# Designing a nanobody against a TCA17-like protein

The target is a TCA17-like protein from Saccharomycetaceae, possibly a single domain of it: MSLVPCFVSLIDELDKPILIYVPNETENELNDVLKYNVLSNISLDYFESPLITWTSLDTKPLLKSIFQLEGVSVFGMLIKQTGLKIVIGFAQNTLNGGDDELKEIDQIFESVRKIYVRVKCNPLIANGDEISTVESLERKFDELFTSTEVEL

The starting nanobody, numbered sequentially along its chain: QVQLQESGGGLVQPGGSLRLSCAASGFDLSLLGVGWFRQAPGKEREFVAASSGSGSSTNYADSVKGRFTISTDNAKNTVYLQMNSLNSGDTAVYYCAATNDFLSPYPDDEEYHYWGQGTQVTVSS

In silico complex, binder last:
């Protein structure tokens, strides 16, 4: 996986943030992290629109582009069975619009969804510790997005 | 906000060719699924052609397969419909449409949320 998002946002069925994950956060300016929070909140209006279809007829979640703002292209996916919203932003200057790249975005969403399900369904975590849930998500997203080529 | 503007419609003789253009603004076309629809007088709007944002996946109505080609130019943020071997049944107002579902070339107009104003194509001798 070569594409790295600016941010990954997980939002619950009540529109409450679960986590806003920023890869390599220590390398980002504070204003950028605040911007990503704003972009995530803006996305909520798109999930609530009755004119937008977020699942196919077989209830498979659909990946959509939502908006482009402040140099970030923002994408969304709604998991209708649980009400989970996944919002992922990518810097526009890292996107070329090619078929392989758009499929990689889809693969990133699927990986994020699978990570969430694993953490959420873990009985040691699912018994109620929100802090442990967030820490587990952060560790798994670190493994997904900060794994680089071999460092010698 | 996505805005779409069609052009290239007109009068053409049977067997002729015409290329429609649809310029998009407010969003990168590569991140949108795009489609062409048409409506003849007194008829319901019908699907013509659709493309994924990358252009790698396309879908055509049976009535236009082999005669029409949808394509995109992402540098110009424009989608095209090349129409060949035109006949009187192709006379209609042609609409460009777009959707935020950029991976699939959907044939259903309910999947499309952004629409152009339409351009008239008339095939007559």
């Amino acid at each position: 996986m070569s594409l790295v998002p600016c941010f990954v946002s997980l939002i619950d069925e009540l529109d409450k943030p679960i986590l806003i994950y920023v890869p390599n956060e220590t390398e980002n300016e504070l204003n950028d992290v605040l911007k990503y929070n704003v972009l995530s909140n803006i996305s909520l209006d798109y999930f609530e629109s009755p004119l937008i279809t977020w699942t196919s007829l077989d209830t498979k979640p659909l990946l959509k582009s939502i908006f482009q703002l402040e140099g970030v292209s923002v994408f969304g996916m709604l998991i209708k069975q649980t009400g989970l919203k996944i919002v992922i932003g990518f810097a526009q200057n890292t996107l070329n619009g090619g078929d392989d790249e758009l499929k990689e975005i889809d693969q990133i969403f699927e990986s994020v969804r699978k990570i969430y399900v694993r953490v959420k369904c873990n009985p040691l975590i699912a018994n109620g510790d929100e802090i442990s849930t967030v820490e587990s998500l952060e560790r798994k997203f670190d493994e997904l997005f900060t794994s680089t080529e071999v460092e010698l | 906000q996505v805005q779409l503007q069609e052009s290239g419609g007109g009068l053409v003789q049977p067997g002729g060719s015409l290329r429609l253009s649809c310029a998009a603004s407010g969003f990168d076309l590569s991140l949108l699924g795009v489609g062409w629809f048409r409506q003849a007088p007194g008829k319901e709007r019908e699907f013509v052609a659709a493309s994924s944002g990358s252009g790698s996946s396309t879908n055509y109505a049976d009535s236009v397969k082999g005669r029409f080609t949808i394509s995109t130019d992402n540098a110009k943020n424009t989608v095209y419909l090349q129409m060949n071997s035109l006949n009187s049944g192709d006379t209609a107002v042609y609409y460009c449409a777009a959707t935020n579902d950029f991976l699939s070339p959907y044939p259903d107009d309910e999947e499309y949320h952004y629409w152009g104003q339409g351009t008239q194509v008339t095939v007559s001798s």

All structures and outcomes here are computed predictions of the interface, and none has been checked by experiment.

## CDR3 and the target strand around S65

Binder N100 pairs its backbone with that of target S65, while also packing against that residue and forming further hydrogen bonds to it. What happens when N100G removes the side chain?

Result: Predicted affinity increases, and this variant becomes the current lead. G100 keeps only the backbone pairing with target S65. The asparagine may have cost more in crowding or strain than its contacts repaid.

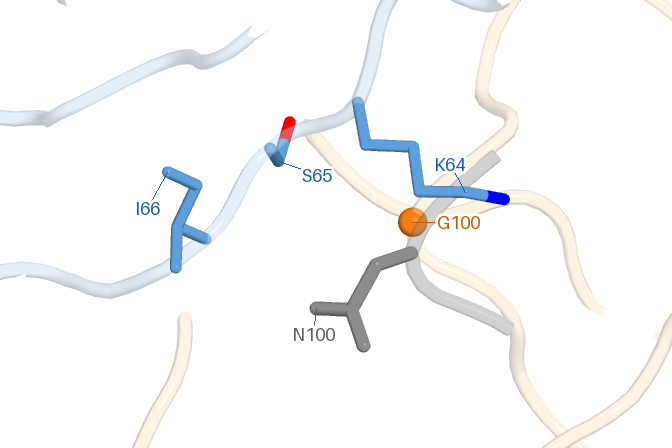
N100G beside target K64, S65 and I66, with the old side chain gray, the new one orange and target residues blue. Here and below, any dashes link polar atoms that lie close in one sampled model; the text counts only contacts that most of the models share.

Binder D28 hydrogen-bonds to target Q68, L103 rests against target L102 and D106, and H113 touches target I52 and bonds to the backbone of L51. How do D28T, L103Y and H113D fare together?

Result: The calculation favors them, and all three are carried forward. T28 still bonds to target Q68, Y103 bonds to the backbone of target L102, and D113 forms a salt bridge with target K64. That charge pairing is a plausible contributor, although no substitution is tested alone.

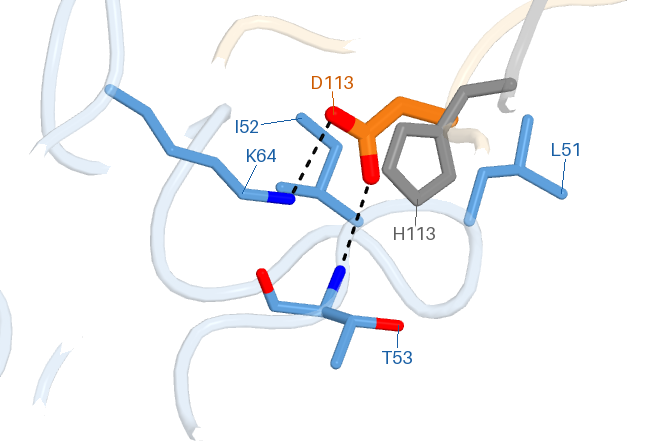
H113D with target L51, I52, T53 and K64.

Binder S30 grazes target N96, G97 and L102, D101 now lies against target K64, and Y103 contacts target L102 and D106. What follows from S30Q, D101Q and Y103W?

Result: The predicted loss is large, and the current lead stands. Q30 bonds to the backbone of target N96, Q101 touches target L62 and K64, and W103 covers target L102, K103 and D106. These contacts do not readily explain the loss, though removing a negative charge beside the lysine, or the tyrosine's hydrogen bond, could matter.

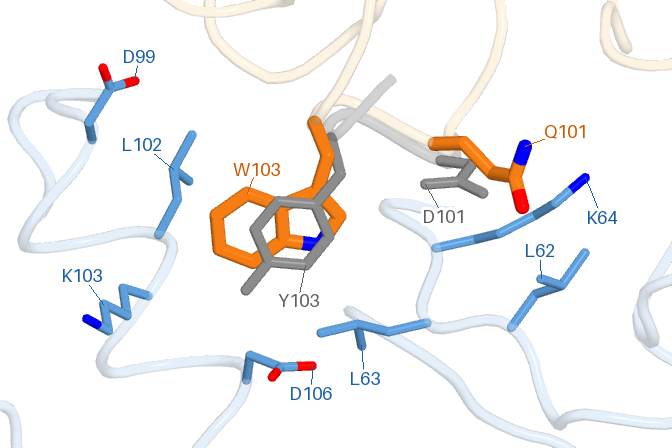
Y103W and D101Q near target L62, K64, L102, K103 and D106.

## The three binding loops along the strand and its flanks

In CDR2, binder S54 hydrogen-bonds to target D99. In CDR3, binder T99 brushes target K64, and D108 has no lasting partner on the target. What do S54D, T99G and D108N do?

Result: They are predicted to destabilize the complex severely and are dropped. No reliable binding arrangement emerges, so new contacts cannot be read. Repulsion between D54 and target D99 is one possibility, and a loosened CDR3 is another.

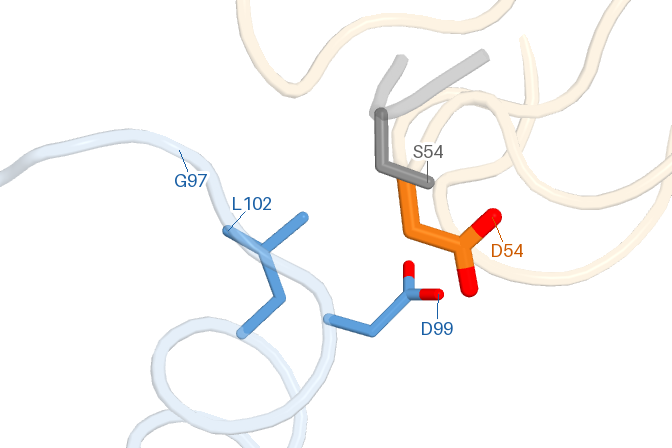
S54D laid onto the earlier design's pose, near target G97, D99 and L102.

Binder G100 pairs with the backbone of target S65, D101 leans on target K64, and Y114 lightly contacts target Y46, I52 and I66. How does the complex respond to G100D, D101N and Y114W?

Result: Predicted affinity decreases sharply, leaving the nanobody's position uncertain and the current lead unchanged. Since glycine outperformed asparagine at binder position 100, aspartate may crowd the strand, but either accompanying substitution could share the blame.

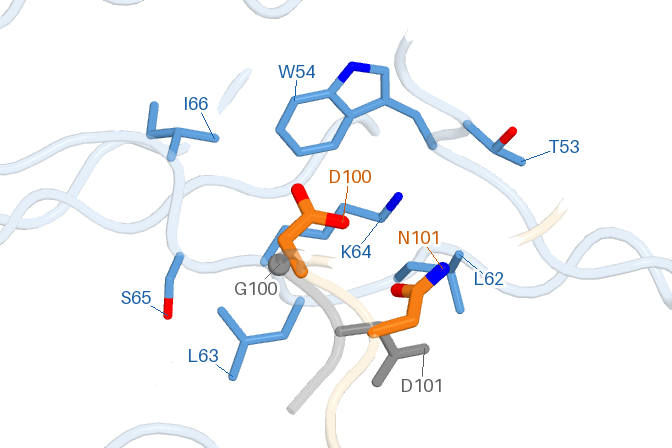
G100D and D101N superimposed on the earlier design's pose, with target L62, L63, K64, S65 and I66.

In CDR1, binder T28 bonds to target Q68, and S30 skims target N96, G97 and L102. Binder L31 sits against target F75 and makes a backbone hydrogen bond to target S65. What comes of T28L, S30G and L31I?

Result: The calculation strongly disfavors this variant and cannot place it with confidence, so it is set aside. Leucine lacks threonine's hydroxyl, glycine adds flexibility, and isoleucine branches close to the backbone. Any of these might disturb the loop.

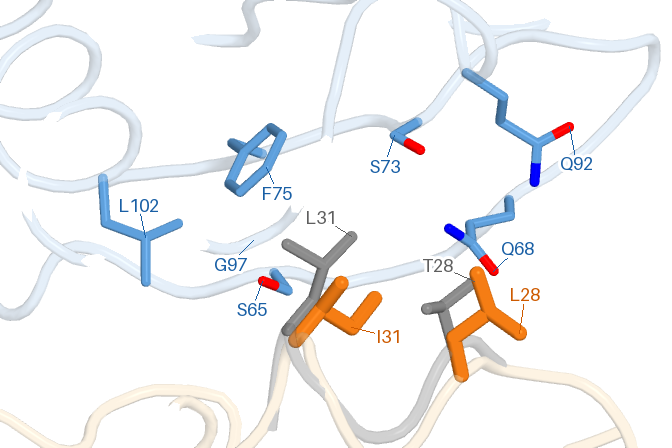
L31I and T28L laid onto the earlier design's pose, near target S65, Q68, S73 and F75.

Binder S54 still hydrogen-bonds to the acidic target residue D99. What does S54R alone do to the current lead?

Result: It is predicted to weaken binding greatly and is not kept. Arginine might seem suited to an acidic neighborhood, but no dependable bound structure emerges, so contacts cannot explain the loss.

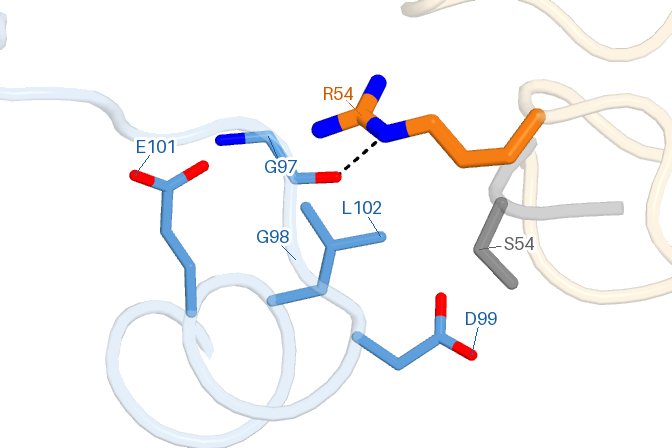
S54R beside target G97, G98, D99, E101 and L102.

## The hydrophobic patch around target F75 and its neighbors

Binder F102 nestles against target L63, F75 and L102. What is the effect of adding a hydroxyl through F102Y?

Result: Predicted affinity is essentially unchanged, and the current lead keeps phenylalanine. Y102 lies against target S65, F75 and L102, while binder Y103 gains contact with target L102. The ring appears to do much the same job, and the hydroxyl has no evident partner.

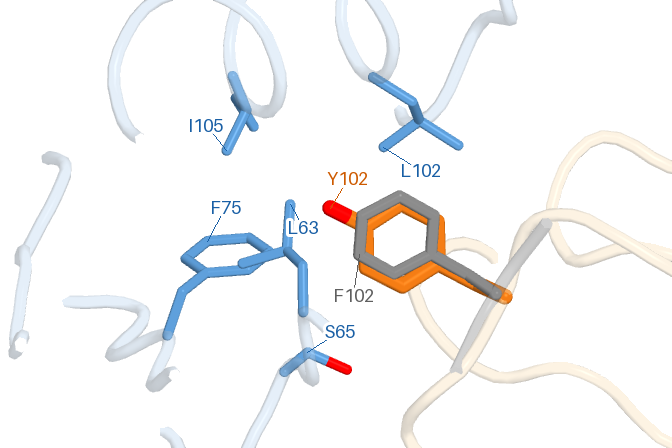
F102Y among target L63, S65, F75, L102 and I105.

Binder L31 contacts target F75 and S65, E110 only just reaches target T53, and D113 touches target I52 while forming its salt bridge with K64. Where do L31Q, E110L and D113Y take the design?

Result: A large predicted loss rules this variant out, and its placement on the target is unresolved. Making a hydrophobic contact polar and removing a salt bridge are both plausible costs, but their effects cannot be separated here.

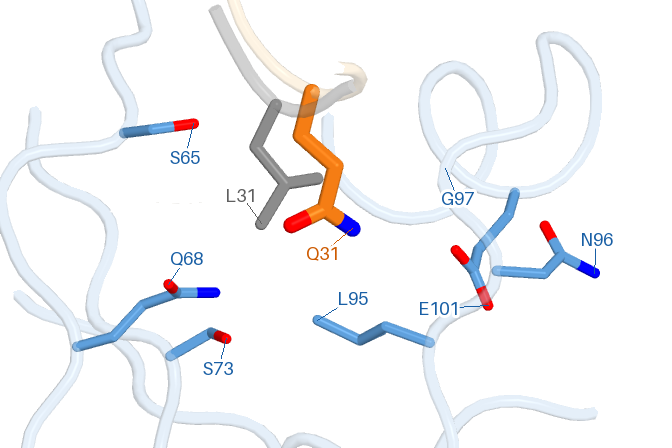
L31Q superimposed on the earlier design's pose, near target S65, Q68, S73 and L95.

Binder T28 bonds to target Q68, L32 makes no consistent target contact, and F102 occupies the patch of target L63, F75 and L102. How do T28N, L32F and F102Y perform as a set?

Result: The set is predicted to stabilize the complex and joins the current lead. F32 packs against target S65 and I66, and both Y102 and Y103 hydrogen-bond to target D106. N28 scarcely reaches target Q68, whose backbone now pairs with binder G26, while binder F27 loses its packing with target S65, I66 and Q68. CDR1 seems to have resettled along the strand, so the gain may be a shared effect.

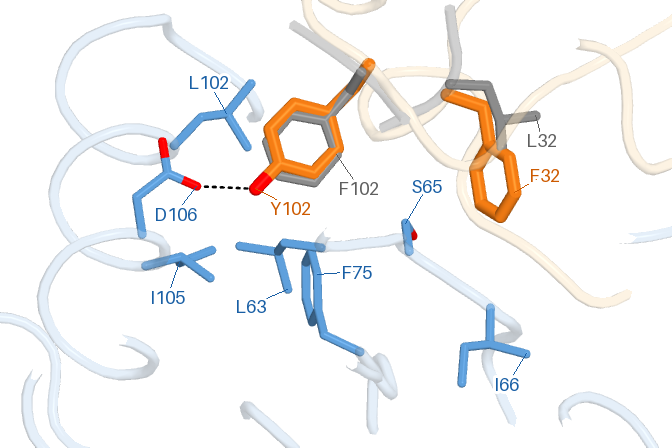
F102Y and L32F with target L63, S65, I66, F75, L102 and D106.

## The target loop at G97 and the adjoining helix

In this new lead, binder S54 retains its hydrogen bond to target D99. What does S54R do in this background?

Result: Here it is predicted to strengthen binding, and it is adopted. R54 lies against target G97, bonds to its backbone and forms a salt bridge with target E101. The same substitution gave a large predicted loss earlier, so the intervening substitutions presumably let arginine reach these partners. An outcome in one background need not transfer to another.

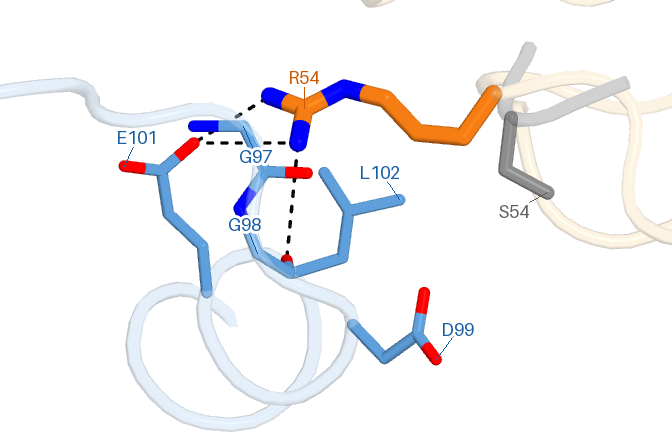
S54R with target G97, G98, D99, E101 and L102.

Binder Y103 rests against target D106 on the helix and hydrogen-bonds to it. What happens when Y103S puts a hydroxyl on a much shorter side chain?

Result: Predicted affinity decreases, so tyrosine stays. S103 makes no persistent contact with the target, suggesting that the ring supplies both packing and the reach the hydroxyl needs.

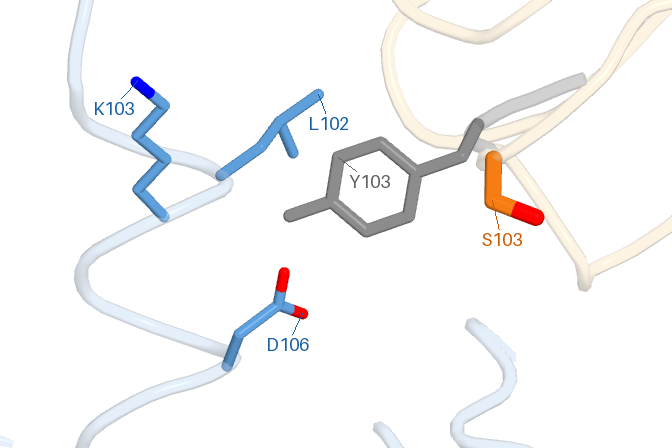
Y103S near target L102, K103 and D106.

## The aromatic contacts and surrounding CDR3 positions

Binder F32 covers target S65 and I66, Y102 links the hydrophobic patch to target D106, and D113 engages target I52 and K64. What is the outcome of F32H, Y102R and D113P?

Result: This variant is heavily disfavored by the calculation and is discarded. The nanobody docks differently, with H32 bonding to target S49 and touching L51 and I52, while R102 and P113 have no stable target contacts. Losing aromatic packing and a salt bridge together probably undermines the earlier arrangement.

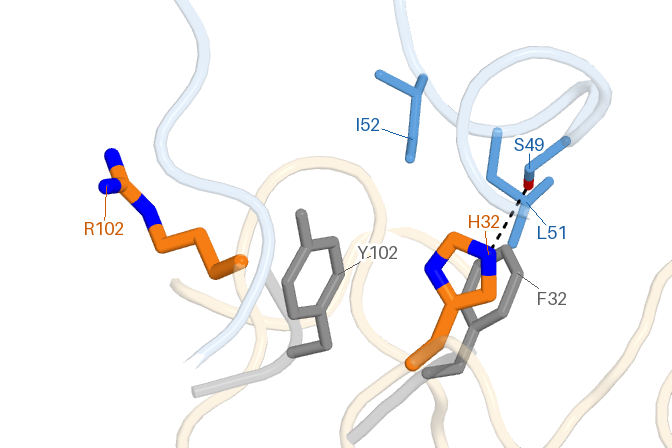
F32H and Y102R, with the old binder laid onto the new pose and target S49, L51 and I52 drawn.

Binder S104 follows the CDR3 tyrosines Y102 and Y103 and makes no regular contact with the target. How does S104R affect the complex?

Result: It brings a predicted loss, and serine is retained. R104 finds no steady target partner either, and binder Y102 loses contact with target L63. The effect may be indirect, passed along through the shape of the loop.

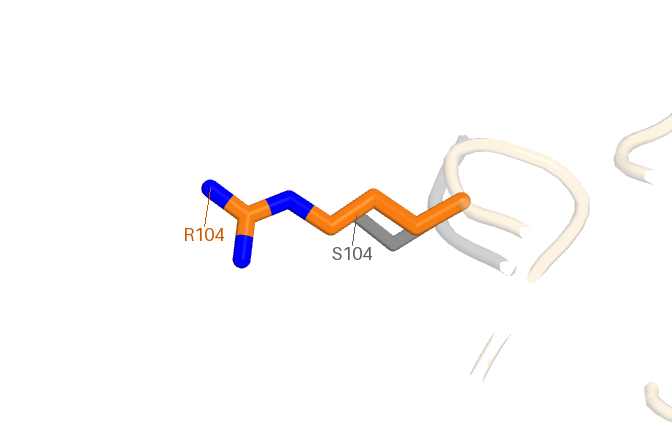
S104R, with no target residue close enough to be drawn.

Binder Y102 packs against target L63, F75 and L102 and hydrogen-bonds to target D106. What happens when Y102F takes its hydroxyl away?

Result: The substitution is predicted to weaken binding, so the current lead keeps tyrosine. F102 still fills the patch, but neither it nor binder Y103 bonds to target D106. The hydroxyl, neutral in an earlier background, appears to help once it can reach that aspartate.

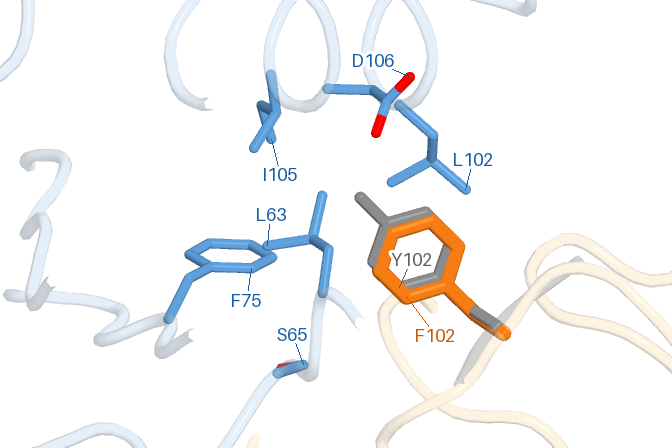
Y102F among target L63, S65, F75, L102, I105 and D106.

## The whole interface

The best design overall carries D28N, L32F, S54R, N100G, F102Y, L103Y and H113D. It shows a large predicted gain over the start, with a confidently modelled interface.

Its sequence: QVQLQESGGGLVQPGGSLRLSCAASGFNLSLFGVGWFRQAPGKEREFVAASSGRGSSTNYADSVKGRFTISTDNAKNTVYLQMNSLNSGDTAVYYCAATGDYYSPYPDDEEYDYWGQGTQVTVSS

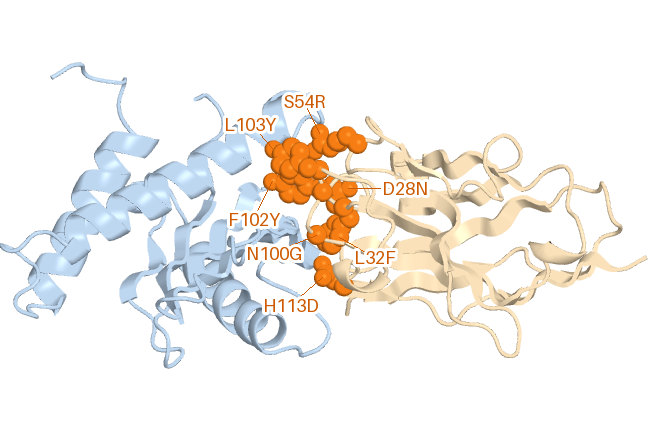
The final complex, with the target pale blue, the binder pale orange and side chains that differ from the start as orange spheres.

The predictions favor a binder that grips the target strand from K64 to Q68 through backbone hydrogen bonds, made here by binder G26, L31 and G100. Glycine is preferred to asparagine at position 100. Hydrophobic side chains surround this pairing: binder F27 meets target F67, L31 meets target F75, F32 meets target S65 and I66, and V2 and Y114 meet target Y46.

Toward the helix, they favor tyrosines at binder positions 102 and 103. The first fills the patch of target L63, F75 and L102, and both bond to target D106. Complementary charges complete the interface, with binder D101 and D113 beside target K64 and binder R54 reaching target E101, although that arginine is favored only after binder N28, F32 and Y102 are in place.

The predictions argue against shortening binder Y103 to serine, removing the hydroxyl of Y102 in the final background, or placing arginine at 104. More tentatively, because these substitutions came in groups, they discourage polar residues at binder positions 31 and 32, aspartate at 54 or 100, arginine at 102, and loss of the negative charges near target K64.